# Designing a nanobody against a TNase-like domain-containing protein

The surface this nanobody covers on its target, a TNase-like domain-containing protein, combines helices, strands and loops, with hydrophobic side chains lying among charged ones.

Target sequence: MYKYRVDVIKVIDGDTVDVDIDLGFGVWLKKERVRLYGIDTPESRTRDLEEKKFGLLAKDFLQEALMGDKYDEVLLQTHKDEKGKFGRILGEFIVVDNAGHPTFEVELNLNDMMIERKLAVAYYGQSKDDIEEGHLKNREYLYENGTVEFEIAES

Starting nanobody: EVQLVESGGGVVQPGGSLRLSCAASGFTGVLDVMYWYRQAAGIERELIASITSLRRTEYVDSVKGRFTISRDNSENTMYLQMNSLRAEDTGLYYCAALEILIYGSSRYWGQGTLVTVSS

In silico complex, binder last:
Amino acid sequence: MYKYRVDVIKVIDGDTVDVDIDLGFGVWLKKERVRLYGIDTPESRTRDLEEKKFGLLAKDFLQEALMGDKYDEVLLQTHKDEKGKFGRILGEFIVVDNAGHPTFEVELNLNDMMIERKLAVAYYGQSKDDIEEGHLKNREYLYENGTVEFEIAES
Amino acid sequence: EVQLVESGGGVVQPGGSLRLSCAASGFTGVLDVMYWYRQAAGIERELIASITSLRRTEYVDSVKGRFTISRDNSENTMYLQMNSLRAEDTGLYYCAALEILIYGSSRYWGQGTLVTVSS
Repeated sequence: MYKYRVDVIKVIDGDTVDVDIDLGFGVWLKKERVRLYGIDTPESRTRDLEEKKFGLLAKDFLQEALMGDKYDEVLLQTHKDEKGKFGRILGEFIVVDNAGHPTFEVELNLNDMMIERKLAVAYYGQSKDDIEEGHLKNREYLYENGTVEFEIAES
Repeated sequence: EVQLVESGGGVVQPGGSLRLSCAASGFTGVLDVMYWYRQAAGIERELIASITSLRRTEYVDSVKGRFTISRDNSENTMYLQMNSLRAEDTGLYYCAALEILIYGSSRYWGQGTLVTVSS
């Protein structure tokens, strides 16, 4: 399991990101697609408007964390050194906050943070029904705590 | 509103120990990182230790091995166990926290608790 500095190119979905990976010594893996390991997020590209709302929320969180200016460094911790069937690297994104101190580095795991915020469901091979139940529970939580509001339909 | 309240400061002799507490309330999500800072008279506030919501810790070299940060998420309280205290550890000790939001982030500060190390 390896940890690499990356340049984030584009956030595709709440669980999919395109990056350039710094292997050191001036060598880069370019245009690599990474799937966030151990989580499942709602789809942001769906005709189900309710699901899409939560998928976009997860995507927005990830995009703000990876491409905003609030962290000093983005790292990728890879799982399995081989590309999967779909040509995607499995990994965890880690953002580094030095809190304005040059020798102090706080690492925050974005995959874990998304689960903690109910933007993702932990995925460890359980059934699709269990995963869907997790998403529905996350949805209820986000409505109840006011993070997401019901849309008012106008006639 | 988020509130951070420090306690446990006091006067102690060199070589002594103190345990500081920081009680957090009023947050709606997760306090992703909690910090201890200290400020001696006439000096800028310095970060000394941090702990994440998953209990990953980090320390500056000057306190490493002497201070231990810990966190009880069930009571929303962070602690700093300070051992082998030195005169240069004297100062105001502040609790701080980082809450990462979907859009942006918020940092919160406590009022500070005074630690005096003198013979």

All structures and outcomes here are computed, reflecting predicted interface quality with no experiment behind them. Numbering is sequential along each chain and follows no antibody scheme.

At the start, the binder's CDR1 loop lies by target E116, R117 and L108. CDR2 and the framework surround target F104, while CDR3 covers target L57, F61, Y71 and M113. Each round is compared with the parent sequence, the best design so far.

## Round 1: T52R + Y59L + S105I

With T52R + Y59L + S105I, predicted binding is greatly reduced. In the parent sequence, CDR2's T52 rests against target L108, while the other two positions only graze the target. The variant cannot be placed reliably, and no single substitution can be blamed.

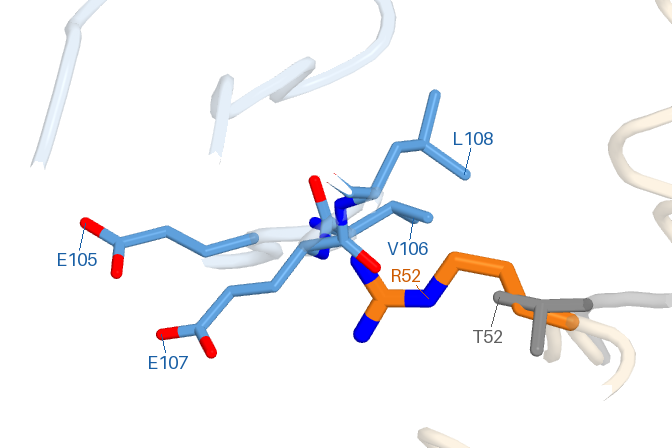
T52R, overlaid on the parent pose near target V106 and L108, with the old side chain gray, the new one orange and target residues blue. In every panel, a dashed line is a polar contact in that particular model; some don't hold up in repeat predictions, and the text doesn't count them.

## Round 2: I100M

I100M leaves predicted binding essentially unchanged, and the parent sequence stays. In CDR3, methionine retains isoleucine's contacts with target F61, Y71 and M113 and its backbone hydrogen bond to R117, and also reaches A65. This patch seems to accept either hydrophobic shape.

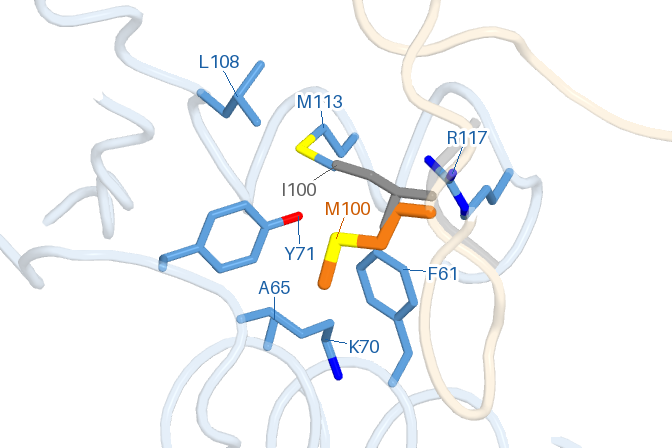
I100M among target F61, A65, Y71 and M113.

## Round 3: S50R + S53E + S105R

The calculation strongly disfavors S50R + S53E + S105R. Binder S50 originally touches target F104, and binder S53 hydrogen-bonds to target E116. Glutamate could repel E116 and arginine could crowd F104, but the variant has no dependable pose in which to check either idea.

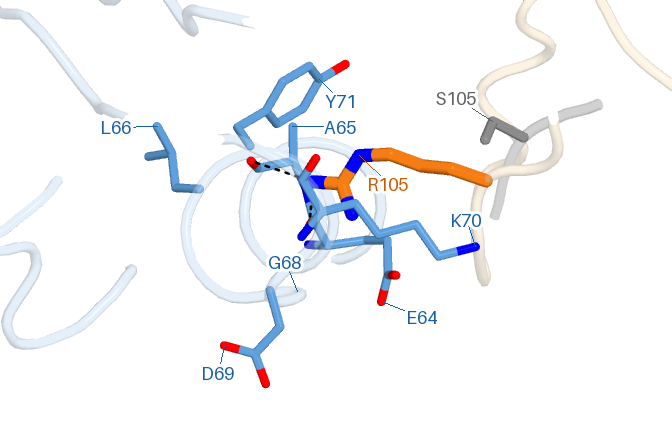
S105R near target E64, K70 and Y71.

## Round 4: S50F + L54N + Y103F

S50F + L54N + Y103F is less likely to bind, by the model. The original residues meet target F104, D112 and D60, respectively. Phenylalanine lacks the hydroxyl that probably links binder Y103 to D60, although the variant's placement is uncertain and any of the substitutions could be responsible.

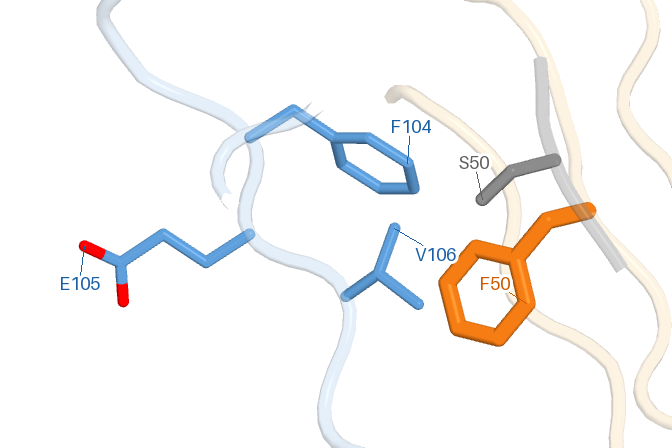
S50F beside target F104, E105 and V106.

## Round 5: V33A

V33A is expected to enhance affinity and is carried forward. In CDR1, valine presses against the target's strand residues V106 and L108, which alanine only brushes. Meanwhile, framework Y37 gains a hydrogen bond to the backbone of target A99. The smaller side chain may let the binder settle differently, trading local packing for a better overall fit.

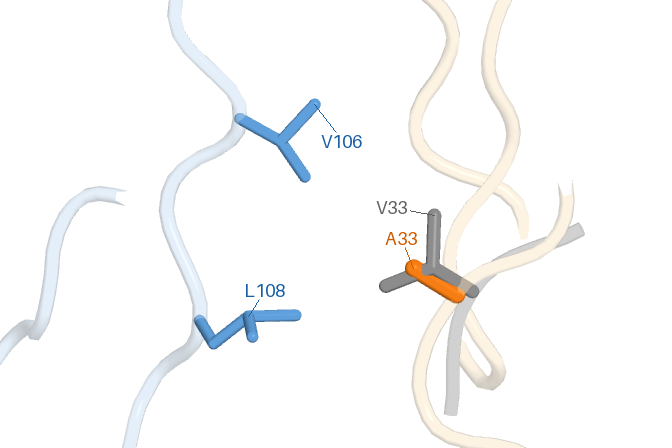
V33A opposite target V106 and L108.

## Round 6: L98Q

L98Q reduces predicted binding. In CDR3, leucine lightly touches target Y71, D97 and L108, and glutamine is similarly loose against K70, Y71 and D97. Framework L47 also loses contact with target H101. These small changes explain little, though an amide may be costly in partly hydrophobic surroundings.

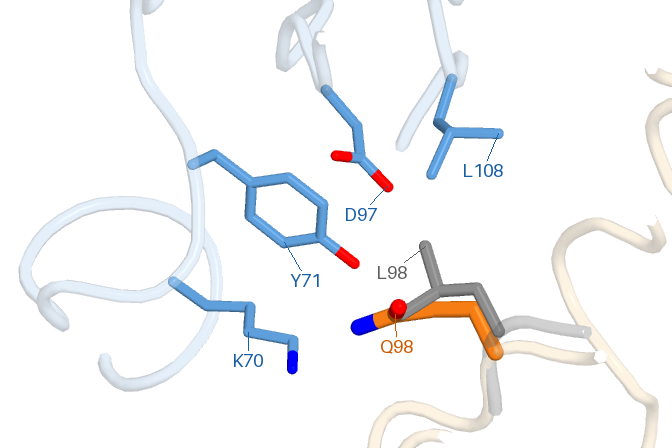
L98Q near target K70, Y71, D97 and L108.

## Round 7: G29F

G29F is favored by the calculation and joins the parent sequence. Glycine at this CDR1 position has no lasting partner, whereas phenylalanine lies against target R117, Y141, L142 and T147. The ring plausibly helps by burying previously unused surface. Binder I102 and Y103 also gain contacts with target L119 and L57, respectively, although binder R56 comes near the similarly charged target K3.

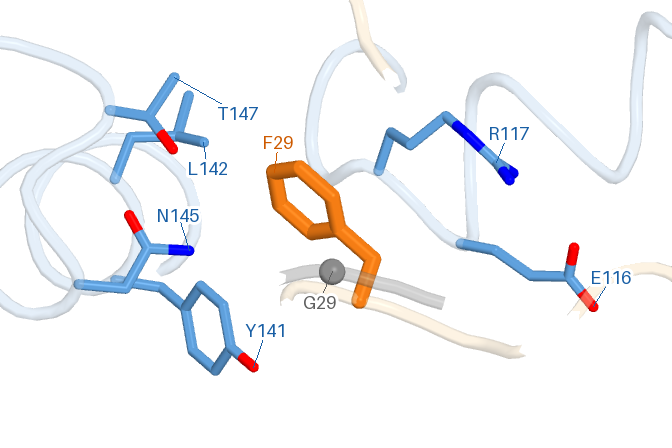
G29F with target R117, Y141, L142 and T147.

## Round 8: Y103M

Y103M is expected to reduce affinity sharply. The CDR3 tyrosine covers target L57 and D60 and hydrogen-bonds to the latter, while methionine scarcely reaches D60. Binder V30 and S53 also lose their contacts with target E116. The site appears to suit a ring bearing a hydrogen-bond donor, and methionine offers neither feature.

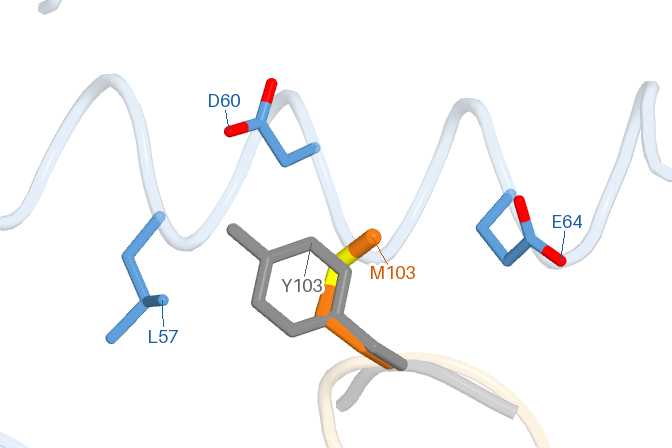
Y103M beside target L57, D60 and E64.

## Round 9: I100M

I100M, now in the updated parent sequence, makes no appreciable difference to predicted binding and is not kept. Methionine preserves the old contacts and adds target A65 and L110. Elsewhere, binder D32 gains target M113 and binder T52 loses target L108. Touching more residues need not make a better interface.

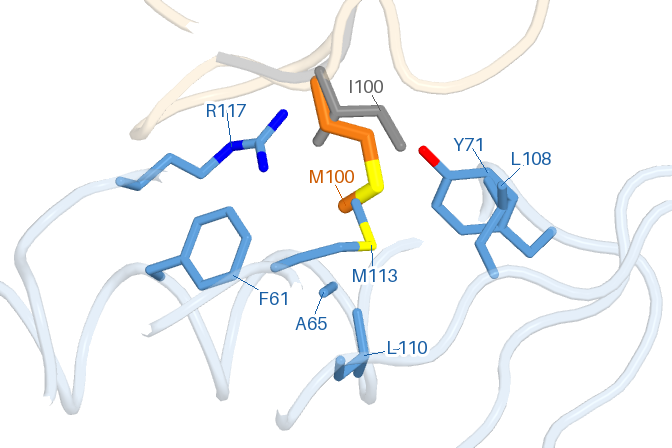
I100M with target F61, A65, L110 and M113.

## Round 10: F29H + S50Q + E58W

By the model, F29H + S50Q + E58W is far less likely to bind. It puts a more polar ring at the position facing target Y141 and L142, and enlarges two CDR2 residues that meet target F104. No reliable complex emerges, so the damage could arise at either site.

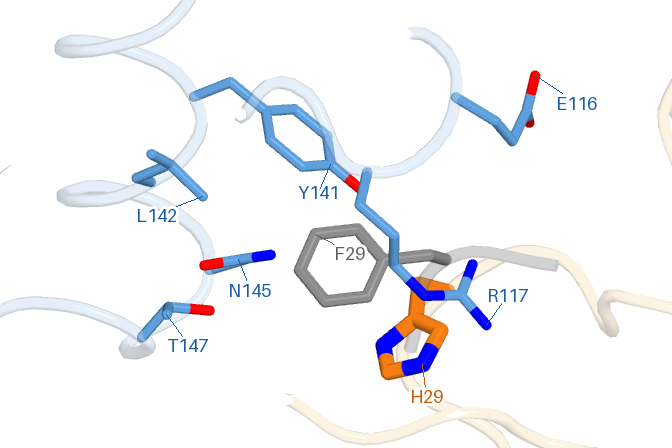
F29H near target R117, Y141 and L142.

## Round 11: F29T + Y35V + I102A

Predicted binding falls steeply with F29T + Y35V + I102A. All three shrink side chains that touch the target: binder F29 at the Y141 patch, Y35 at A99, and I102 at L57 and L119. Lost packing is a reasonable inference, but the variant's pose is too uncertain to confirm it.

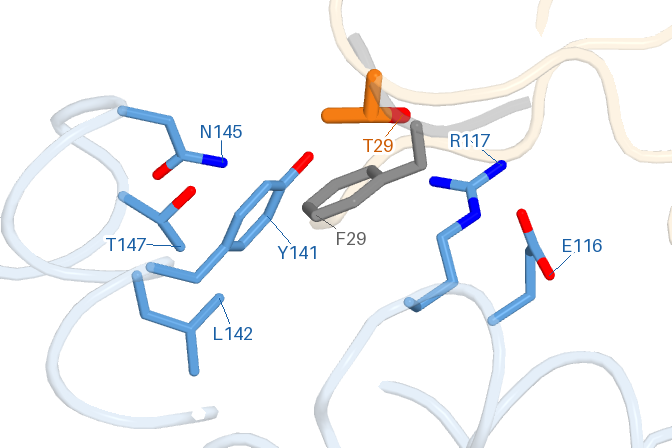
F29T near target R117, Y141 and L142.

## Round 12: L54A + R56S + I100M

L54A + R56S + I100M improves predicted binding, and all three are retained. The shortened CDR2 residues withdraw from the target. Position 54 gives up target D112, while position 56 loses both a salt bridge to target E107 and a potentially repulsive approach to K3. Binder M100 again adds target A65, and binder S53 loses its hydrogen bond to target E116.

Because I100M alone is neutral in this background, the gain seems to need the CDR2 changes, possibly together with methionine. Their separate effects are unknown.

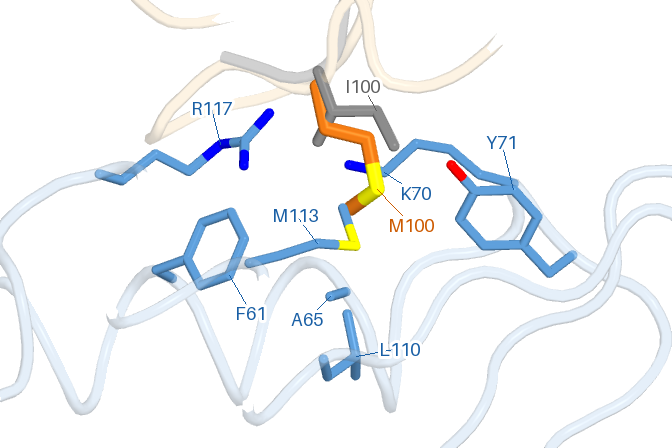
I100M among target F61, A65, Y71 and M113.

## Round 13: D32P

The calculation favors D32P, which enters the parent sequence. The CDR1 aspartate touches target M113 and forms a salt bridge with R117, but sits near the negative E116. Proline drops the charge and nestles against target L108, M113 and R117.

Binder T28 and V30 gain backbone hydrogen bonds to target Y141 and R117, and binder S53 regains its bond to E116, although M100 leaves target A65. Proline may relieve repulsion while holding the loop in a useful shape.

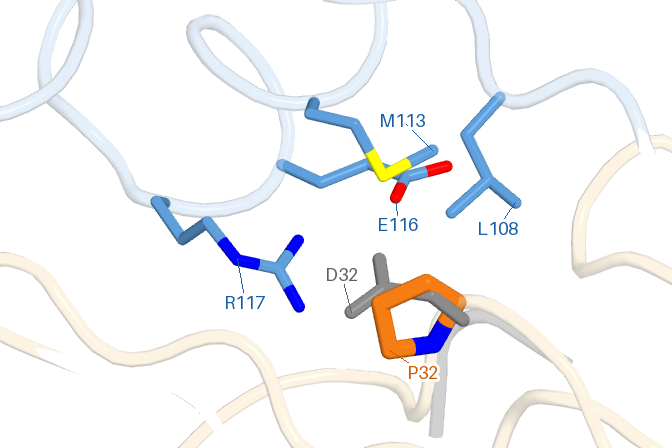
D32P beside target L108, M113, E116 and R117.

## Round 14: V30Y

V30Y is expected to reduce affinity greatly. In CDR1, valine touches target E116 and makes a backbone hydrogen bond to R117. Tyrosine contacts target M113, E116 and R117 but lacks that bond. Binder T28 loses its bond to target Y141, and binder P32 and I102 lose target R117 and L119, respectively. The bulky ring probably displaces a closely fitted loop.

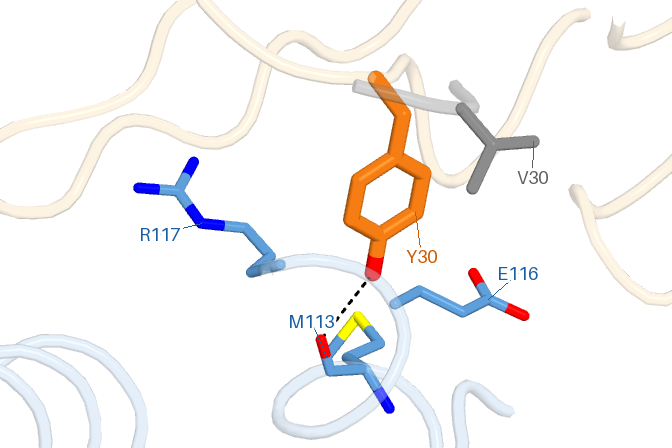
V30Y against target M113, E116 and R117.

## Round 15: F29S

F29S is disfavored by the calculation. Phenylalanine spans target R117, Y141 and L142, whereas serine merely skims R117. Binder E58 and Y103 also lose packing against target E105 and L57, respectively. As in round 7, a large hydrophobic ring appears to serve this position better than a small residue.

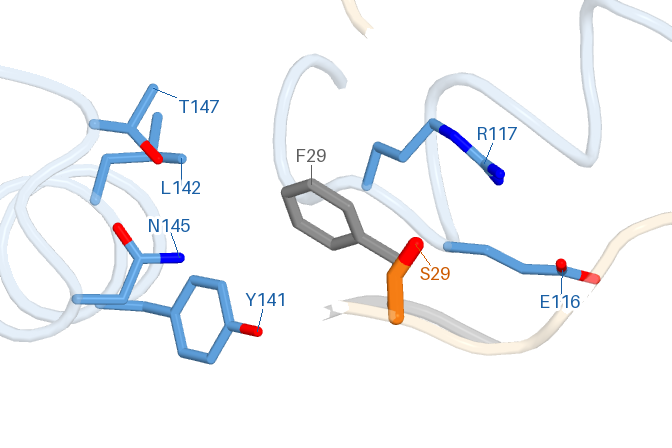
F29S near target R117, Y141 and L142.

## The resulting design

The best design comes from round 13 and carries G29F + D32P + V33A + L54A + R56S + I100M. Its predicted binding is greatly improved over the start, and its interface is modelled with confidence.

Final nanobody: EVQLVESGGGVVQPGGSLRLSCAASGFTFVLPAMYWYRQAAGIERELIASITSARSTEYVDSVKGRFTISRDNSENTMYLQMNSLRAEDTGLYYCAALEMLIYGSSRYWGQGTLVTVSS

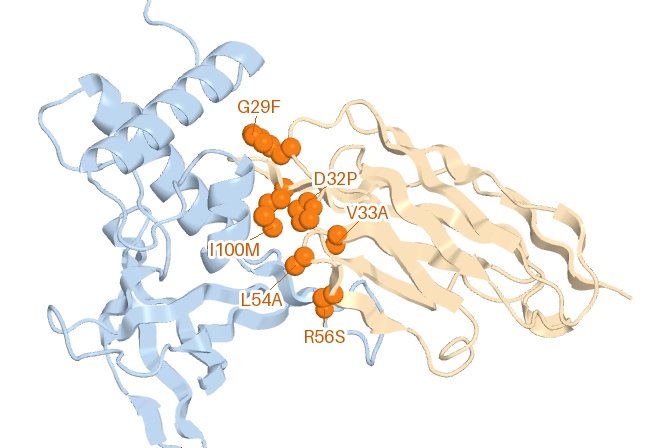
The whole final complex, with the target pale blue, the binder pale orange and side chains that differ from the start as orange spheres.

## What this target wants from a binder

In CDR1, the predictions favor phenylalanine at 29 against target R117, Y141 and L142, followed by compact residues: valine at 30, proline at 32 and alanine at 33. In CDR3, they accept isoleucine or methionine at 100 against target F61, Y71 and M113, and favor tyrosine at 103 beside target D60.

The modelled interface also rests on binder L47, S50, E58 and V60 around target F104, binder Y35 and R107 at target D97, and the hydrophobic binder I102 by target L57 and L119. None of these is tested alone. Small residues at binder 54 and 56 are favored in combination with M100.

The predictions argue against a bulky ring at binder position 30, glutamine at 98, and removing the rings at 29 or 103. Every variant enlarging binder S50 also fares worse, though always alongside other substitutions. Overall, they favor covering hydrophobic patches while preserving the loops' backbone hydrogen bonds, even at the cost of a salt bridge that lies beside a like charge.